User: The target is peptidyl-tRNA hydrolase from Schizophora.

Target sequence: MSKGKTAAQCAHAAVMCYQSAAQGSESQAAVLQRWCRMGQPKIVLRVDSYEQLHDLQHQAQQANVVAQLVRDAGRTQLEAGTATVLGLGPALATDLDKLVAHLKLL

Starting binder: DEPVTIRLLRPGDDNVIYIVDPSRDGGTYTARKITRRDDDDEEEEVVERFPIPDDDDPEAALLLSNRQLFAALAAD

The predicted pose of the binder on its target:
């Protein structure tokens, strides 16, 4: 997947995370507003495979962390959408680290 | 007072992290690229700077910072 398509998917995932938290629990909405006050910091990380995205989504859902998969509409418009980026949060950095700390950044 | 972020996970074969957050030195958003070469060796590059909007519209701020993240990643 090209860097331009990756960037578009990351931006899309951030919007989906925003929307999900805004429609979510009172706790999620409060964290969302705090994220916005802090300037909406975003961190883009690498995973080794598309399969890891599904695993992380499941783990985040078990931990009540917003997890939004984005599909490559431009690449898969004639096929079933393939997950290409996962957005996690907004959430406390410490809670996110519990989910992604095992991902070694090569 | 604890940091709150969003993590955006993408598959890839590089050792690059991108961070988009407000800078402390000028009231701007910065997009930074951190390239990890070894466990002890990381290089940081500021890829883009852009002004923070004056309004309190969180959706407008999200769109602006996302556009700069998009531009930085696509230029790479």

All structures and binding effects here come from computation, not measurement.

Binder V4 nestles against target R34, W35, M38 and P90 through L92. Were the binder to carry V4P, how would it fare?

Advisor: Likely far worse than the start, which remains the incumbent. No reliable bound structure emerges. Proline probably distorts the first strand where valine fits a largely nonpolar patch.

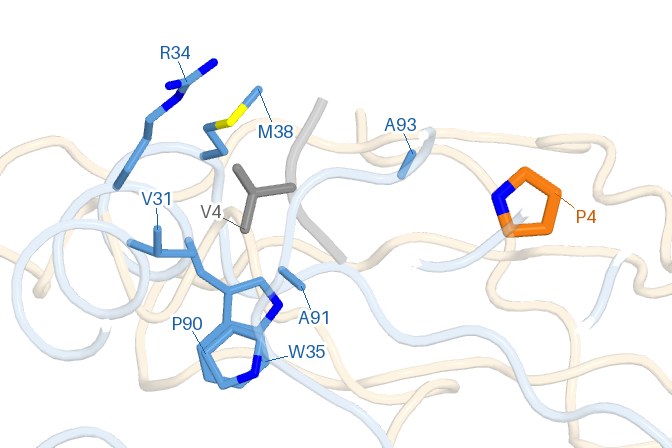
V4P overlaid on the earlier pose near target R34, W35 and M38, with the old side chain gray, the new one orange and target residues blue. Dashes in these pictures mark polar contacts in a single prediction; the text follows the consensus of the predictions, so the two can differ.

User: Binder A74, in the helix, only grazes target K3 and G4. Any binding benefit from A74P?

Advisor: None, it is a severe predicted liability, and the candidate cannot be placed with confidence. With so little contact to lose, the likely cause is proline disrupting the helix.

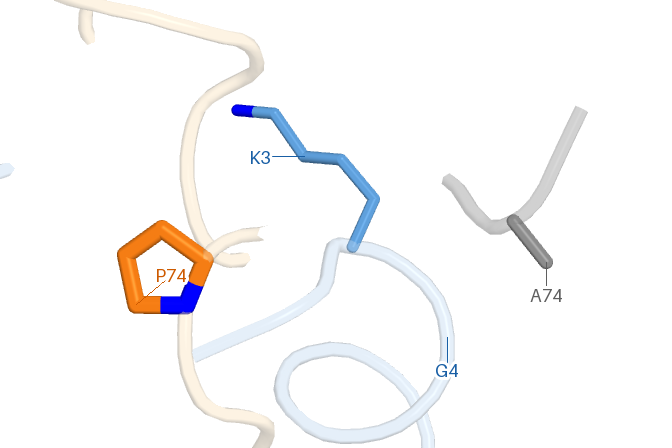
A74P overlaid on the earlier pose beside target K3 and G4.

User: Binder P11 ends the first strand against target V47, S49, Y50 and L53. Suppose P11E is introduced. What happens to binding?

Advisor: Probably little change, so the incumbent stays. Glutamate keeps target S49 and Y50, while binder I6 gains target A14 and K42, perhaps offsetting the lost contacts.

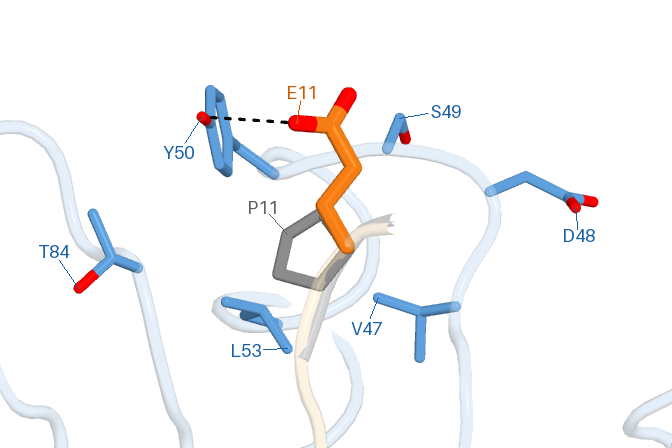
P11E with target V47, S49, Y50 and L53.

User: Binder R7 lies along target I43, L45 and L96, pairs backbones with L88 and forms a salt bridge with D97. Binder V20 pairs with target K42, and binder L62 meets target V15, Y18, W35 and Q40. Does R7L+V20K+L62A reduce binding?

Advisor: Yes, the predicted drop is large, with no dependable pose. Losing the salt bridge and shrinking a hydrophobic helix contact could both matter, but no replacement is tested alone.

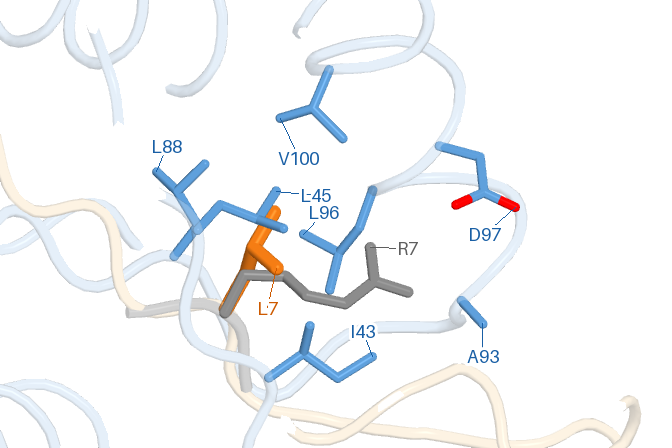
R7L with target I43, L45, L96 and D97.

User: Binder D1, in the opening loop, brushes target R34. What happens when the binder carries D1L?

Advisor: Predicted binding stays level, and D1 is retained. Leucine rests against target R34, while binder F70 loses target G4. This terminus seems to contribute little.

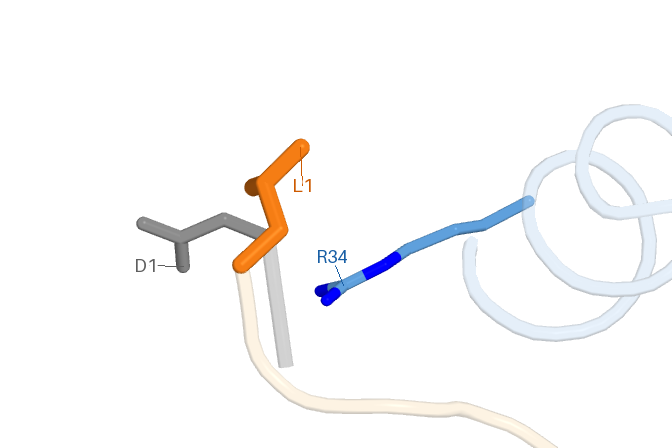
D1L beside target R34.

User: Binder I17, in the second strand, touches target L45. How would I17A fare against the incumbent?

Advisor: Likely on par, so it is not adopted. Alanine touches target L106 instead, while binder L9 and P11 lose packing with target L86 and V47, respectively. A bulky side chain appears dispensable here.

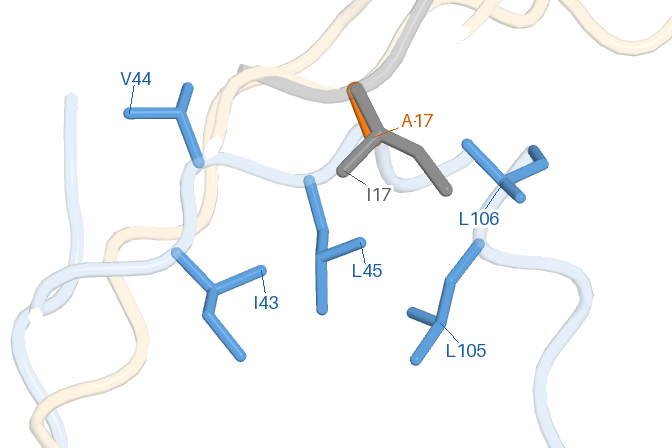
I17A with target L45 and L106.

User: In the binder's helix, A61 skims target Q40, N66 touches target A11 and hydrogen-bonds to its backbone, and Q68 has no lasting contact. Any benefit from A61V+N66V+Q68A?

Advisor: Yes, a predicted benefit, and this candidate becomes the incumbent. Binder V61 settles against target Q40, binder V66 meets target A11 without the hydrogen bond, and binder A68 stays clear. Nonpolar packing may suit this surface better, though the credit belongs to the set.

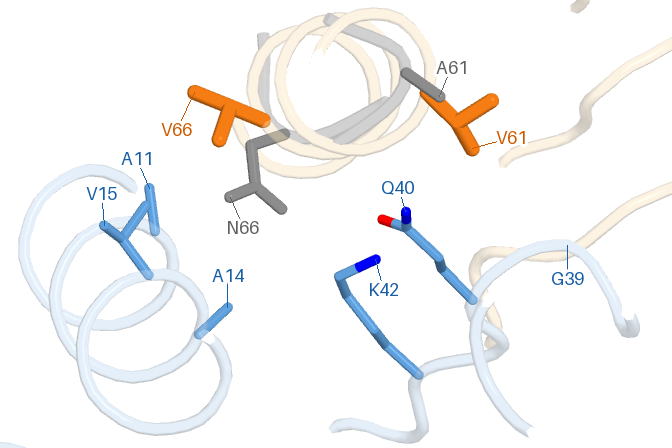
N66V+A61V with target A11, V15 and Q40.

User: Further along the helix, binder L73 contacts target A7 and C10. Suppose L73Q is introduced. What follows?

Advisor: Little change in modelled binding, and L73 stays. Glutamine keeps only target A7, while binder V4 loses target V31 and binder D76 loses target K3. The site may be peripheral enough to accept a polar group.

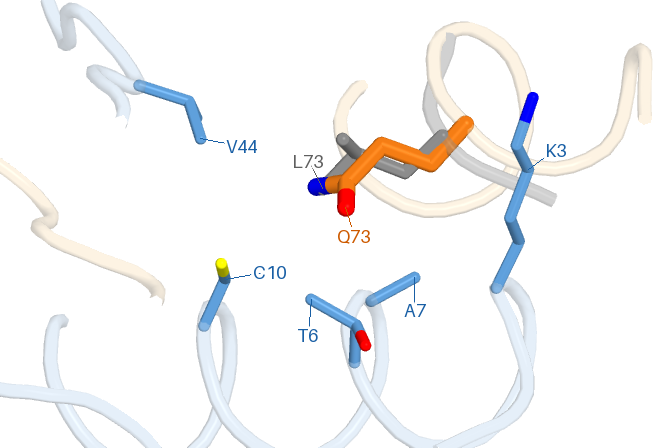
L73Q with target A7 and C10.

User: Binder R7 bridges to target D97 and pairs with L88, though it sits near the like-charged target K104. Binder R10 touches target T6 and pairs with L45 and V47, and binder P58 meets target C36 and Q40. Does R7P+R10V+P58D reduce binding?

Advisor: Yes, sharply in the prediction, which finds no trustworthy pose. Proline lacks the amide hydrogen used in strand pairing, making R7P a plausible cause, but the other replacements may contribute.

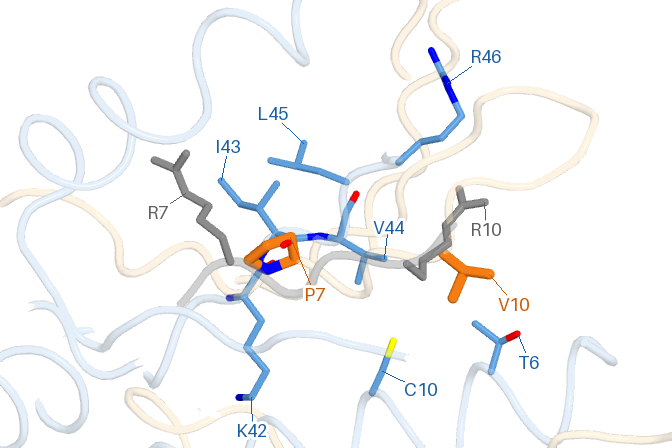
R7P+R10V overlaid on the earlier pose near target T6, I43 and L45.

User: Binder P11 still contacts target V47, S49, Y50 and L53. What happens with P11K?

Advisor: Binding probably stays level, so the incumbent holds. Lysine reaches target D48, S49 and Y50, and binder I6 again gains target A14 and K42. Either charge is tolerated, suggesting that the side chain's tip can reach solvent.

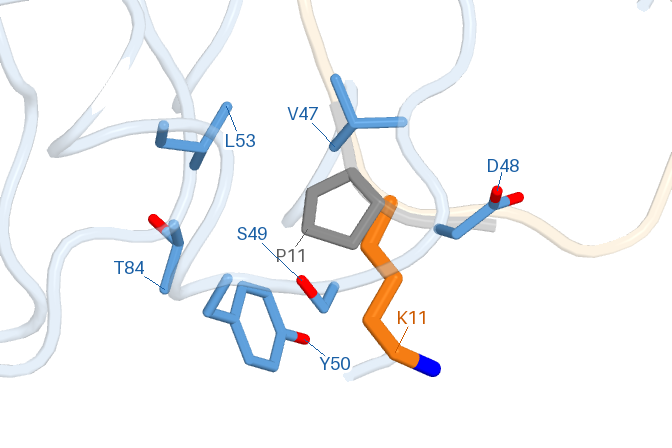
P11K with target D48, S49 and Y50.

User: Binder L9 sits among target L45, V47, L56, L86, L88 and V100. Binder I19 grazes target K42 and I43, and binder P22 touches target G39. How would L9F+I19T+P22W fare?

Advisor: Likely on par with the incumbent, which stays. Binder F9 keeps its backbone bond to target L86 but trades packing there for L105. Binder T19 meets target I43, and binder W22 remains against target G39. Elsewhere, contacts are both gained and lost. The hydrophobic pocket seems to accommodate an aromatic ring, although opposing effects could cancel.

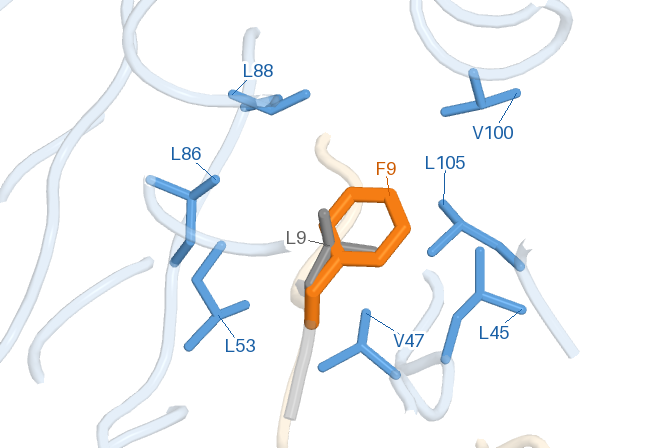
L9F with target L45, V47, L88, V100 and L105.

User: Binder L69, in the helix, leans on target C10 and A11. Any benefit from L69N?

Advisor: None. It is a major predicted liability, leaving no credible complex. Asparagine probably puts a polar amide where nonpolar bulk is needed, and it also favors helices less than leucine does.

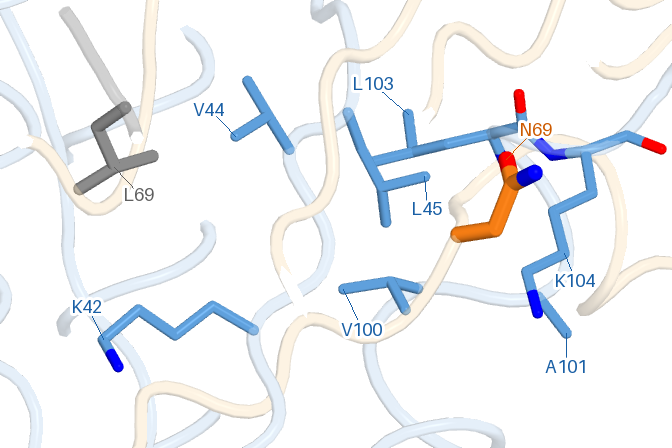
L69N overlaid on the earlier pose, with target K42, V44 and L45.

User: Binder D21, in the second strand, rests against target P41. Suppose D21L is introduced. What happens to binding?

Advisor: Probably very little, and D21 is kept. Leucine holds the same contact, while binder T5 gains target I43 and binder I6 gains target A14 and K42. The extra contacts bring no clear advantage.

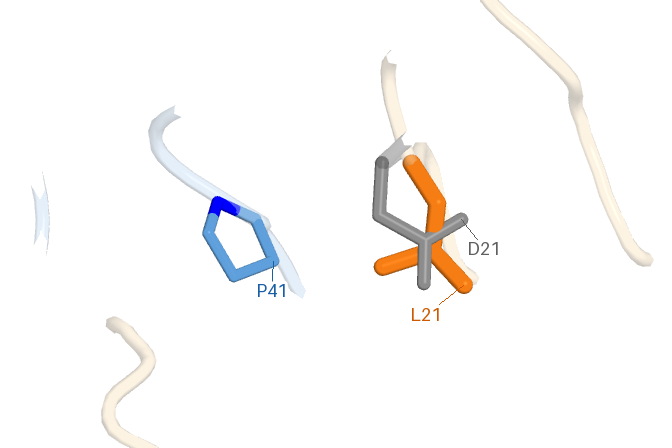
D21L beside target P41.

User: Binder E48, in the fourth strand, has no persistent contact with the target. Does E48R reduce binding?

Advisor: No, it increases predicted binding, and E48R joins the incumbent. Arginine makes no lasting target contact either, so contacts do not explain the gain. The charge reversal might act through the binder's fold or longer-range electrostatics.

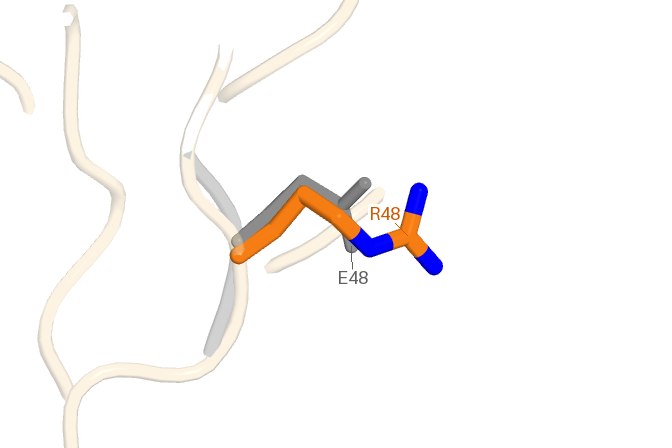
E48R, with no target residue close enough to draw.

User: Binder R48 is off the interface, while V61 and V66 touch target Q40 and A11, respectively. What happens with R48Q+V61A+V66N?

Advisor: Binding probably deteriorates, so the incumbent stands. Binder Q48 stays clear, A61 hardly reaches target Q40, and binder N66 regains its hydrogen bond to target A11. Binder Y29 also loses its bond to target Q40. Undoing parts of both earlier gains plausibly explains the decline, but their shares cannot be separated.

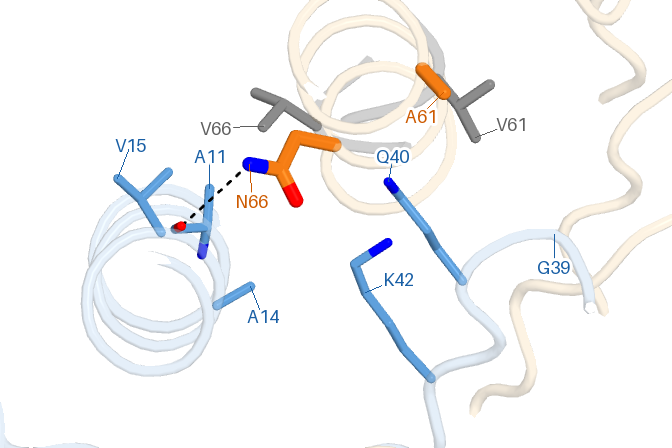
V66N+V61A with target A11, V15 and Q40.

User: Binder P22, in the second strand, lies against target G39. Were the binder to carry P22L, how would it fare?

Advisor: Likely better, and this candidate becomes the incumbent. Leucine keeps the contact and adds a backbone hydrogen bond with target G39, plausibly because it has the amide hydrogen proline lacks. Binder T5, I6 and R7 gain contacts with target I43, C17 and A93, respectively, while binder Y29 loses its bonds to target G39 and Q40. Tryptophan shows no such backbone bond in the earlier combination, so removing proline may not suffice.

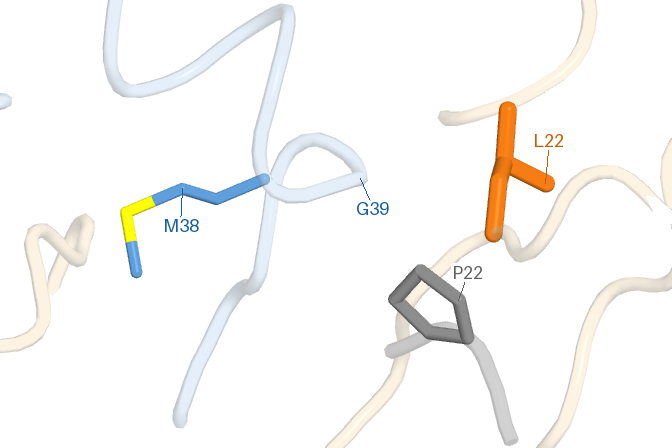
P22L with target M38 and G39.

User: The binder's own Y18, in the second strand, pairs backbones with target V44 and presses against it. Any benefit from Y18S?

Advisor: None, the predicted loss is large. Serine only brushes target V44, L45 and R46, the backbone bond disappears, and contacts shift along the first strand. The aromatic ring probably helps hold the second strand in position for pairing.

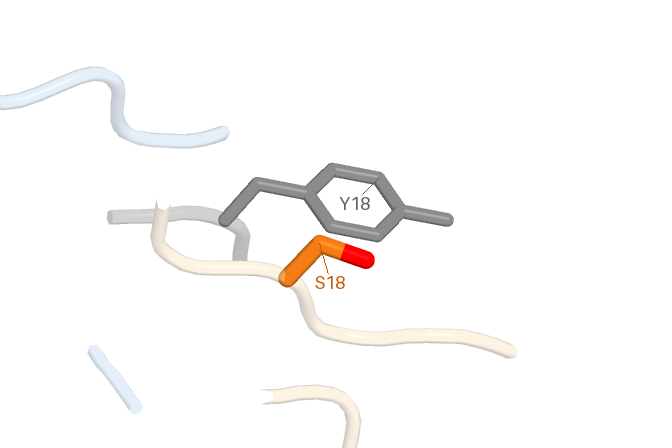
Y18S with the old binder overlaid on the new pose and no target residue close enough to draw.

User: Binder L8 fits among target C10, A13, A14 and V44 and pairs with I43 and L45. Binder Y18 pairs with target V44, and binder S65 hydrogen-bonds to target Q40 and K42. Does L8K+Y18H+S65D reduce binding?

Advisor: Yes, computed binding falls steeply, with no convincing pose, and the incumbent stays. Burying lysine in a nonpolar pocket is a likely cost, though the other replacements may share the blame.

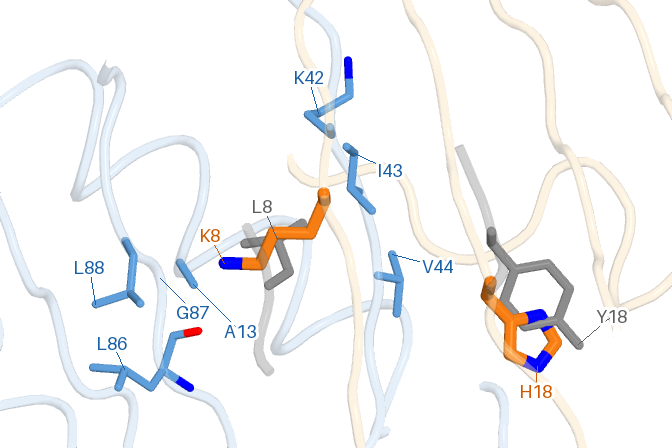
L8K+Y18H overlaid on the earlier pose near target A13, I43 and V44.

User: Which design comes out best, and what does this target want?

Advisor: The best carries P22L+E48R+A61V+N66V+Q68A. It is predicted to bind far better than the start, with a confidently modelled interface.

Final binder: DEPVTIRLLRPGDDNVIYIVDLSRDGGTYTARKITRRDDDDEEEEVVRRFPIPDDDDPEAVLLLSVRALFAALAAD

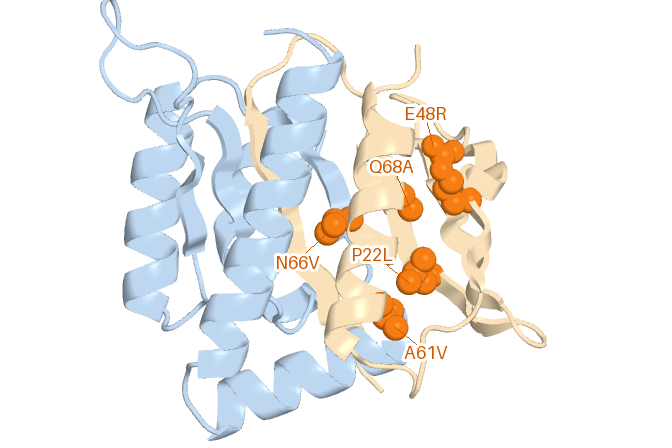
The whole final complex, with the target pale blue, the binder pale orange and side chains that differ from the start as orange spheres.

The predictions favor a binder whose first two strands pair with the target's backbone from G39 to V47, with the first also pairing along target L86 to A93. That strand carries hydrophobic side chains at binder V4, I6, L8 and L9, while binder R7 bridges to target D97. In the binder's second strand, tyrosine is favored over serine at 18, and leucine over proline at 22.

The binder's helix presents nonpolar L62, V66, L69 and F70 to the target's helical surface, with binder S65 bonding to target Q40 and K42. Binder V61, V66 and A68 are favored as a group, and R48 helps from outside the interface. Binder positions 1, 11, 17, 21 and 73 tolerate the replacements tried, without gain.

The predictions argue against proline at binder 4 or 74 and against small polar residues at 18 or 69. Less certainly, since the evidence comes from combined replacements, they also discourage giving up binder R7, shrinking L62 or putting a charge at position 8.